# Nanobody variants against a polyhydroxyalkanoic acid system protein

The target is a polyhydroxyalkanoic acid system protein from Bacteriovoracales.

Target sequence: MDLKVNYKVANNKSEAYQLALKEITPEYVAKFNIPCEISNDESRGIIEATGKGFTLSIQFTDHDAQVSLKLSLMLKPFKGKVLEKIQGKLERTV

Starting nanobody, numbered sequentially along the chain: QVKLQESGGGLVQPGESLTLSCAVSVRISDFFFLGWYRQAPGKQREMVASILFDGITYYLDSVKGRFTVSRDNTKNTVKLQMNSLKPEDTAIYYCNALRITLDSITDYWGQGTQVTVSS

Structure prediction before any mutation:
Amino acid sequence: MDLKVNYKVANNKSEAYQLALKEITPEYVAKFNIPCEISNDESRGIIEATGKGFTLSIQFTDHDAQVSLKLSLMLKPFKGKVLEKIQGKLERTV
Amino acid sequence: QVKLQESGGGLVQPGESLTLSCAVSVRISDFFFLGWYRQAPGKQREMVASILFDGITYYLDSVKGRFTVSRDNTKNTVKLQMNSLKPEDTAIYYCNALRITLDSITDYWGQGTQVTVSS
């Protein structure tokens, strides 16, 4: 786990997941200039984005959103900057 | 084919300025990373300045305040303004770009341009 984002609006896992699903769209992810496929698992409260050398996973719990970002060796120097953008987006959403 | 072509290198005196330019043969708006590296004889190549996908820049500590990196997405160019040049800045400067597609992560390099600051 690389980030933990506490909820401001959401009251539980299901609500946080639904709020995030509306904002973490293919259009939002495209702004990172990393082409990826987004997969969602509503029953587990997980949003994932997977691309070449890149895996982002967001697990929603009843209290917080837990972010994991795995990057290939070539992309590792940028991990902090990518996490900062994701954190800001979630803080404004959940 | 993506091609990167540096220009603007040369011989200067300490304290003078140079502007390096990198012409990119394709649209640069979809690149993940654009930057400048340098390599002096007998030394490892080092990143000098960079621009990430969202416009955030990074600088090597020894050039902060003296160098400025920028890009022009209309002209598909990346520039490095180098002020207050020192003999320690003498190196070959390389333009570098990183593009990520669904199939690959590709690292593009220019041929380099020599910057020499007389001692």

All structures and binding changes described here are a model's predictions for each variant, not measurements.

## 1. Positions 56 and 102

Ile56→Tyr in CDR2 and Leu102→Arg in CDR3 together give a predicted gain over the starting design. Ile56 has no steady partner, whereas the tyrosine rests against target Lys81. Position 102 trades a nonpolar contact with target Pro35 for a salt bridge to Glu37. Either the added packing or the charge pair could be responsible, and both are carried forward in the current lead.

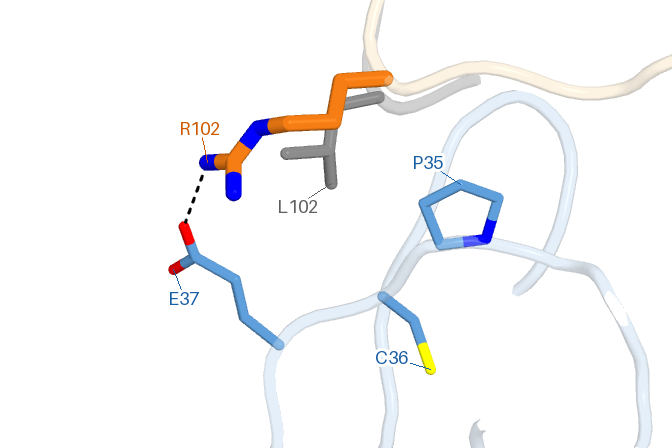
Leu102→Arg beside target Pro35 and Glu37, with the old side chain gray, the new one orange and target residues blue. Only one of the repeated predictions is pictured each time, with dashes for its possible hydrogen bonds; some don't hold up in repeat predictions, and the text doesn't count them.

## 2. Positions 104 and 105

With Ser104→Tyr and Ile105→Met, both in CDR3, computed binding goes down. In the current lead, Ser104 only grazes target Lys52, while Ile105 lies against Lys52, Met74 and Leu75. The variant cannot be placed reliably on the target, so its contacts offer no explanation. Neither substitution is kept.

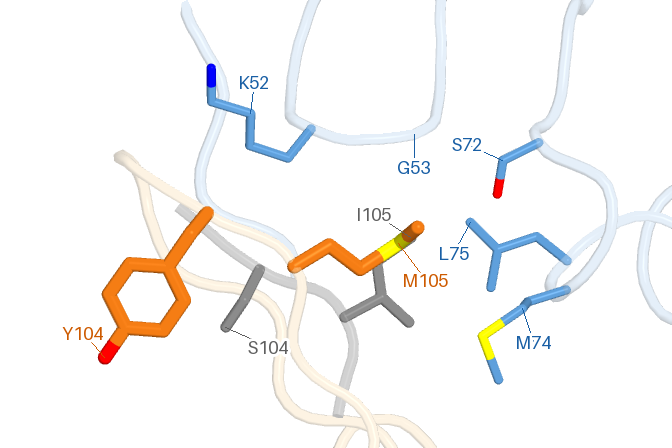
Ser104→Tyr and Ile105→Met near target Lys52, Met74 and Leu75.

## 3. Positions 32 and 105

Combining Phe32→Asn in CDR1 with Ile105→Glu produces a large predicted loss. The nanobody's Phe32 covers target Ile34, Leu75 and Phe78, and Ile105 also touches Leu75. Making both positions polar may remove too much hydrophobic contact at once, although no trustworthy pose is available to confirm this. The current lead stands.

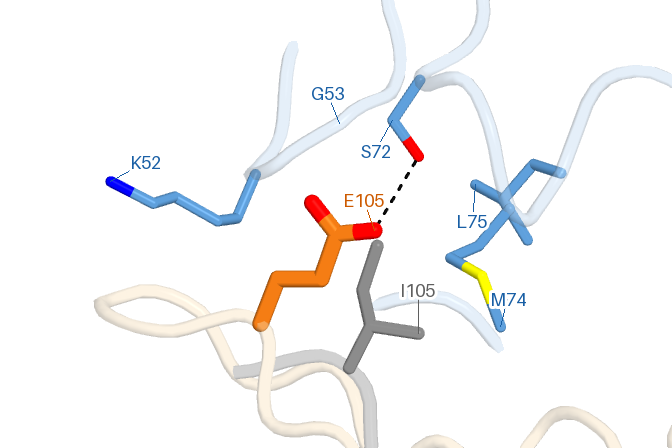
Ile105→Glu near target Lys52, Ser72, Met74 and Leu75.

## 4. Positions 32 and 33

Phe32→Asn, now paired with its CDR1 neighbor Phe33→Leu, is predicted to strengthen binding greatly. Asn32 gives up the aromatic packing and hydrogen bonds to both the backbone and side chain of target Asn33. Leu33 retains the contact with target Phe78 and adds Pro77.

The nanobody appears to settle differently. Its Met47 reaches target Met74 and Pro77, and its Ser50 reaches Pro77. Meanwhile, Ser29 and Phe31 lose their backbone hydrogen bonds to target Asn33, and Asp54 stops packing against target Lys85. Since Asn32 also occurs in variant 3, its value evidently depends on the accompanying residues. This variant becomes the current lead.

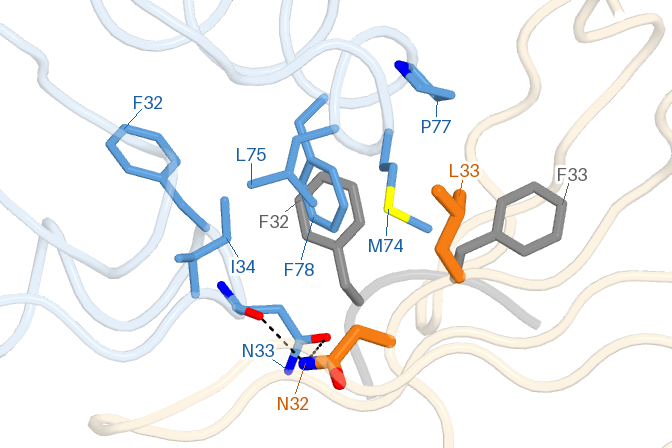
Phe32→Asn and Phe33→Leu facing target Asn33, Ile34, Pro77 and Phe78.

## 5. Positions 53 and 56

The CDR2 substitutions Phe53→Tyr and Tyr56→Ser leave predicted binding essentially unchanged. Tyr53 keeps the contact with target Asn33, extends to Phe32 and Phe78, and hydrogen bonds to the backbone of Lys31. Tyr56 lies along target Gly80 and Lys81 and bonds to the Lys81 backbone, but serine hardly reaches that residue. A gain at one position may cancel a loss at the other. The pair is not adopted.

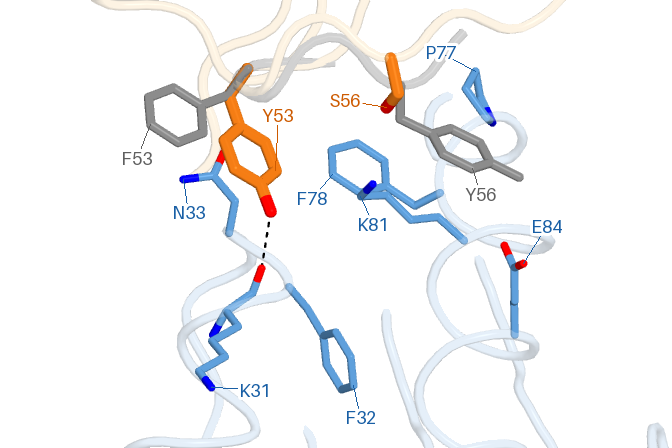
Phe53→Tyr and Tyr56→Ser with target Lys31, Phe32, Asn33, Phe78 and Lys81.

## 6. Positions 33 and 54

The variant carrying Leu33→Tyr and Asp54→Glu is predicted to bind worse. Tyr33 touches target Phe78 but not Pro77, and the longer Glu54 rests against target Lys31 instead of forming the salt bridge to Lys81. Other contacts slip too, including the bond from Asn32 to the side chain of target Asn33. New ones, from Phe53 to target Lys81 and Val82 and from Tyr56 to Lys85, apparently do not compensate. Leu33 and Asp54 stay.

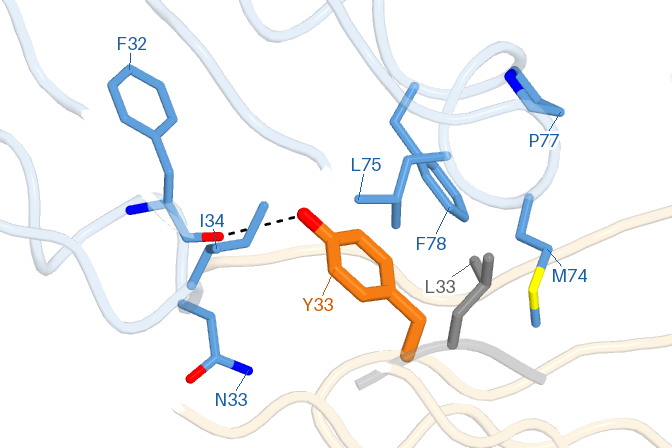
Leu33→Tyr near target Pro77 and Phe78.

## 7. Positions 52 and 104

Computed binding goes down sharply with Leu52→Tyr in CDR2 and Ser104→Met. Leu52 sits against target Pro77 and Phe78, whereas the tyrosine keeps Phe78 and bonds to the backbone of target Phe32. Met104, like serine, merely brushes target Lys52. Leu33 and Ser50 lose touch with Pro77, while Tyr37 gains target Met74 and Tyr56 and Tyr58 gain Phe78. The larger ring may fit poorly, but the contacts do not account for so large a drop. Both substitutions are discarded.

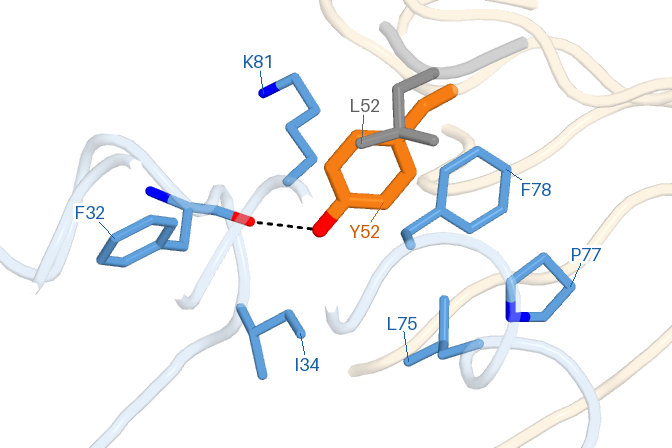
Leu52→Tyr among target Phe32, Pro77 and Phe78.

## 8. Positions 104 and 105

Ser104→Ala together with Ile105→Glu is predicted to bind more tightly. Ala104 remains at the margin of target Lys52. Glu105 exchanges the isoleucine's packing on Lys52 and Leu75 for a hydrogen bond to target Ser72, a polar partner well suited to a carboxylate.

Elsewhere, Tyr37 meets target Met74, and Tyr56 and Tyr58 meet Phe78. Leu33 and Ser50 leave Pro77, and Asn32 loses its bond to the side chain of target Asn33. The same shifts occur in variant 7, so they are unlikely to explain the gain alone. The pair enters the current lead, which now contains both substitutions of variant 3 in a different setting.

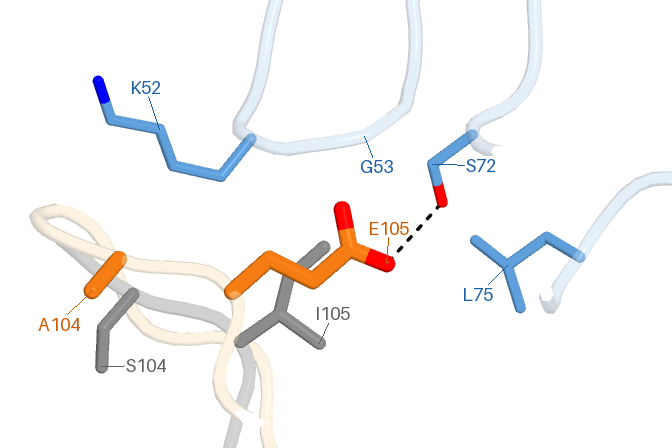
Ser104→Ala and Ile105→Glu beside target Lys52, Ser72 and Leu75.

## 9. Positions 101 and 105

A large predicted loss follows Thr101→Leu and Glu105→Ser in CDR3. Position 101 stays peripheral, just brushing target Pro35 with either side chain. Ser105 makes no hydrogen bond to target Ser72, probably because it is too short, and only skims Lys52. The surrounding contact shifts of variant 8 are reversed. This suggests that Glu105 helps to set the pose, though Leu101 may share the blame. The current lead is retained.

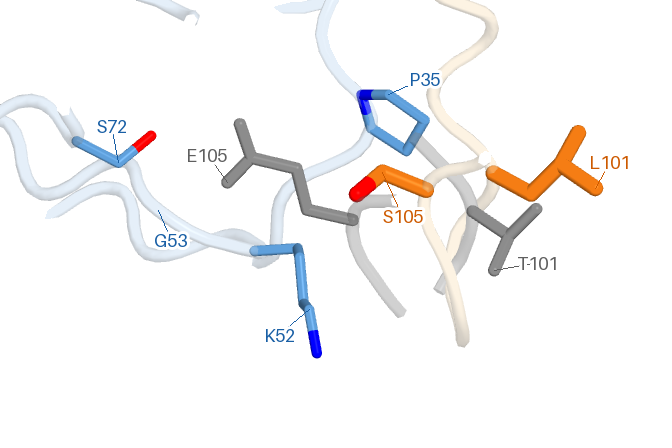
Thr101→Leu and Glu105→Ser near target Pro35, Lys52 and Ser72.

## 10. Positions 32 and 52

Introducing Asn32→Tyr and Leu52→Glu is predicted to weaken binding severely. In the current lead, Asn32 bonds to the backbone of target Asn33, and Leu52 nestles against target Phe78 and Lys81. No dependable pose emerges for the variant. A carboxylate could be costly beside the Phe78 ring, and tyrosine may crowd the asparagine's site, but both ideas are conjecture. Neither substitution goes forward.

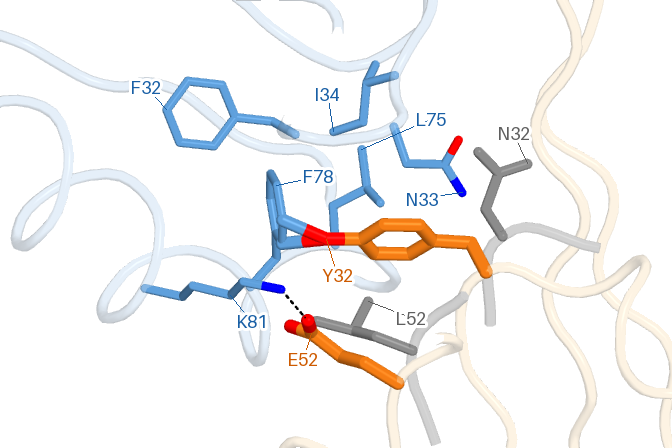
Asn32→Tyr and Leu52→Glu with target Asn33, Phe78 and Lys81.

## 11. Positions 52 and 104

With Leu52→Lys and Ala104→Phe, the nanobody is predicted to bind far more weakly, and the pair is dropped. The pose is again uncertain. Lysine would bring a positive charge next to target Lys81, where leucine offers nonpolar packing, and phenylalanine adds bulk where alanine scarcely meets target Lys52. The result echoes variants 2 and 7, which also enlarge position 104, but none isolates that change.

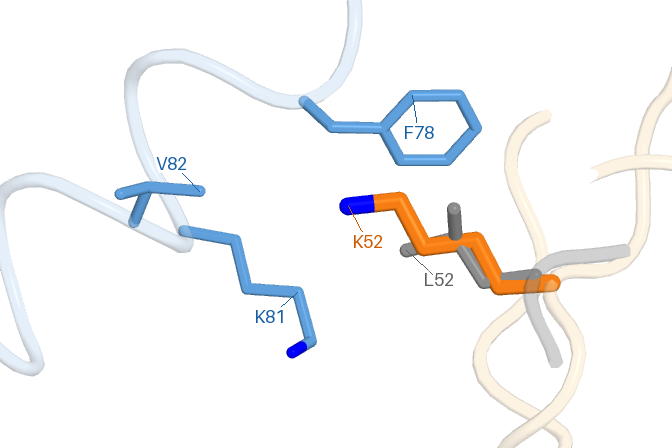
Leu52→Lys near target Phe78, Lys81 and Val82, with the variant laid onto the earlier design's pose.

## 12. Positions 96 and 107

Asn96→Pro and Asp107→Glu, at opposite ends of CDR3, make no appreciable difference to computed binding. Proline packs against target Met74, which the asparagine only grazes, and Glu107 preserves the aspartate's contact with the same residue. Leu33 also gains Met74, and Ser50 gains target Phe78. Extra contact thus brings no evident benefit here, and the current lead is unchanged.

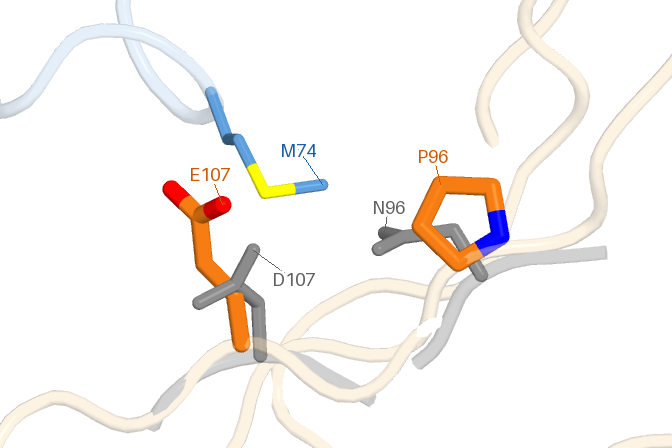
Asn96→Pro and Asp107→Glu around target Met74.

## 13. Positions 105 and 107

Glu105→Arg with Asp107→Ala is predicted to bind much worse. Arginine loses the hydrogen bond to target Ser72 and makes only glancing contact with Lys52, Ser72 and Met74. Ala107 still touches Met74, which makes position 105 the likelier cause. The pair also replaces two negative charges with one positive charge, which may be unfavorable near target Lys52. Both acidic residues are kept.

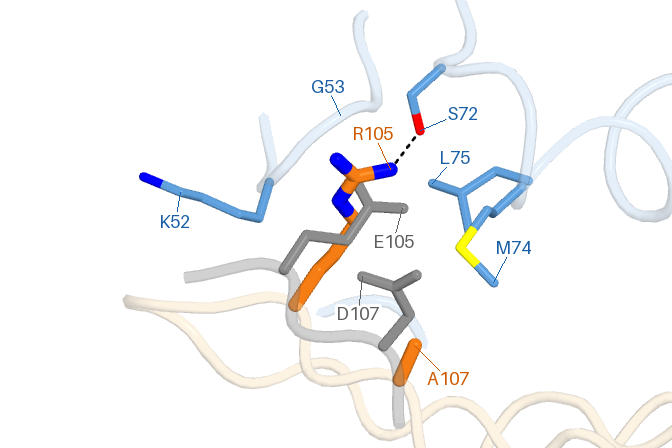
Glu105→Arg and Asp107→Ala near target Lys52, Ser72 and Met74.

## 14. Positions 58 and 105

For Tyr58→Asn in CDR2 and Glu105→Met, the outcome is a predicted loss. Asn58 holds on to target Pro77 and bonds to its backbone, but gives up the tyrosine's contact with Phe78. Met105 leans on target Leu75 instead of bonding to Ser72. Tyr37, Met47 and Tyr56 lose their respective contacts with target Met74, Pro77 and Phe78, which new contacts from Asn32, Leu33 and Ile100 seem not to offset. The variant is set aside.

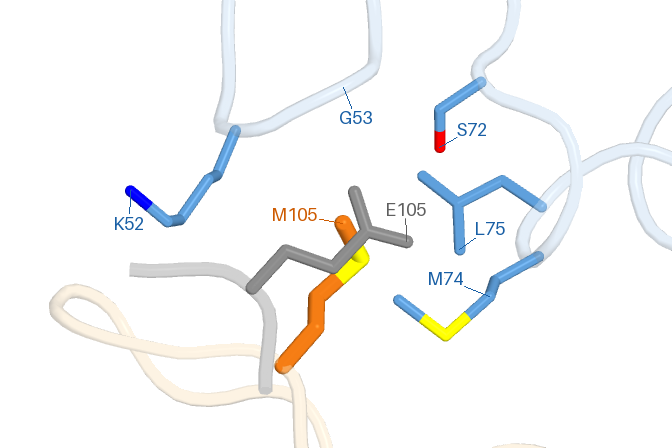
Glu105→Met beside target Ser72 and Leu75.

## 15. Positions 56 and 105

Computed binding goes down steeply when Tyr56→Ile accompanies Glu105→Met. Ile56 still touches target Phe78 and Lys81 and adds Lys85. Met105 now lies against target Lys52, Gly53 and Ser72, without the hydrogen bond. Although Thr57 gains a backbone bond to target Lys81, Leu52 loses its packing there and Asp54 its salt bridge. Disturbing the Ser72 and Lys81 sites together may explain the size of the loss. The current lead holds.

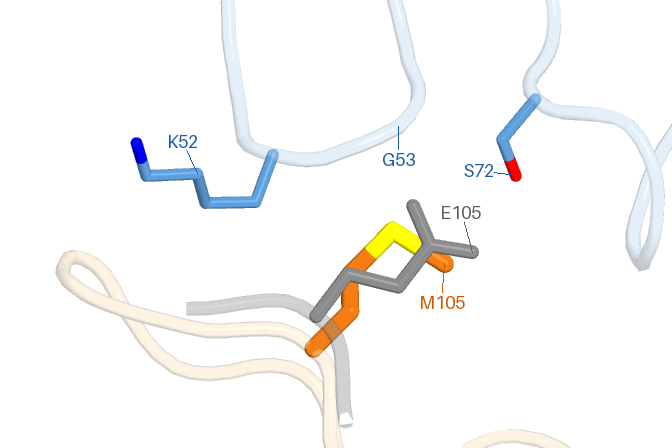
Glu105→Met with target Lys52, Gly53 and Ser72.

## 16. Positions 32 and 56

Asn32→Ser and Tyr56→Asp are together predicted to weaken binding. Serine preserves the hydrogen bond to the backbone of target Asn33. Asp56 stays against target Phe78 and Lys81 and forms a salt bridge with Lys85. Asp54 also switches from Lys81 to Lys85, while Leu52 leaves Lys81 and Thr57 bonds to it through the backbone. As in variant 15, a shift toward Lys85 seems a poor exchange for the original Lys81 contacts. Neither substitution is retained.

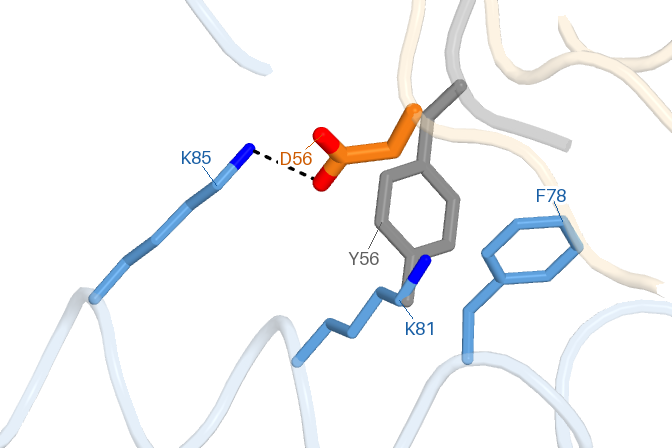
Tyr56→Asp near target Phe78, Lys81 and Lys85.

## The final design and the target's preferences

Variant 8 is the best design overall. It carries Phe32→Asn, Phe33→Leu, Ile56→Tyr, Leu102→Arg, Ser104→Ala and Ile105→Glu, has a confidently modelled interface, and is predicted to bind far better than the starting nanobody.

Final sequence: QVKLQESGGGLVQPGESLTLSCAVSVRISDFNLLGWYRQAPGKQREMVASILFDGYTYYLDSVKGRFTVSRDNTKNTVKLQMNSLKPEDTAIYYCNALRITRDAETDYWGQGTQVTVSS

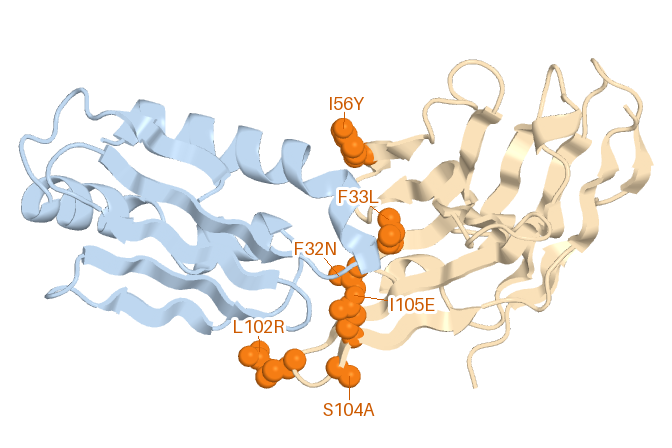
The whole final complex, with the target pale blue, the nanobody pale orange and side chains that differ from the start as orange spheres.

The predictions favor nonpolar and aromatic cover over the target's helical patch from Met74 to Lys81. The nanobody's Leu33, Leu52, Tyr56 and Tyr58 surround Phe78, while Met47 and Tyr58 meet Pro77, and Tyr37, Leu98 and Asp107 lie against Met74. Nearby, Phe53 covers target Phe32 and Asn33, and Ile100 covers target Ile34 and Lys52.

Around this core they favor well-placed polar groups: a small hydrogen-bonding residue at 32 for the backbone of target Asn33, aspartate at 54 for Lys81, and glutamate at 105 for Ser72. Arg102 is retained, but its salt bridge is not among the final contacts.

They disfavor charged or aromatic replacements for Leu52, bulky residues at 104, serine, arginine or methionine in place of Glu105, and trading contacts at target Lys81 for Lys85. Because every variant changes two positions, these preferences are inferences, and Asn32 and Glu105 in particular are favored only in combination with suitable residues elsewhere.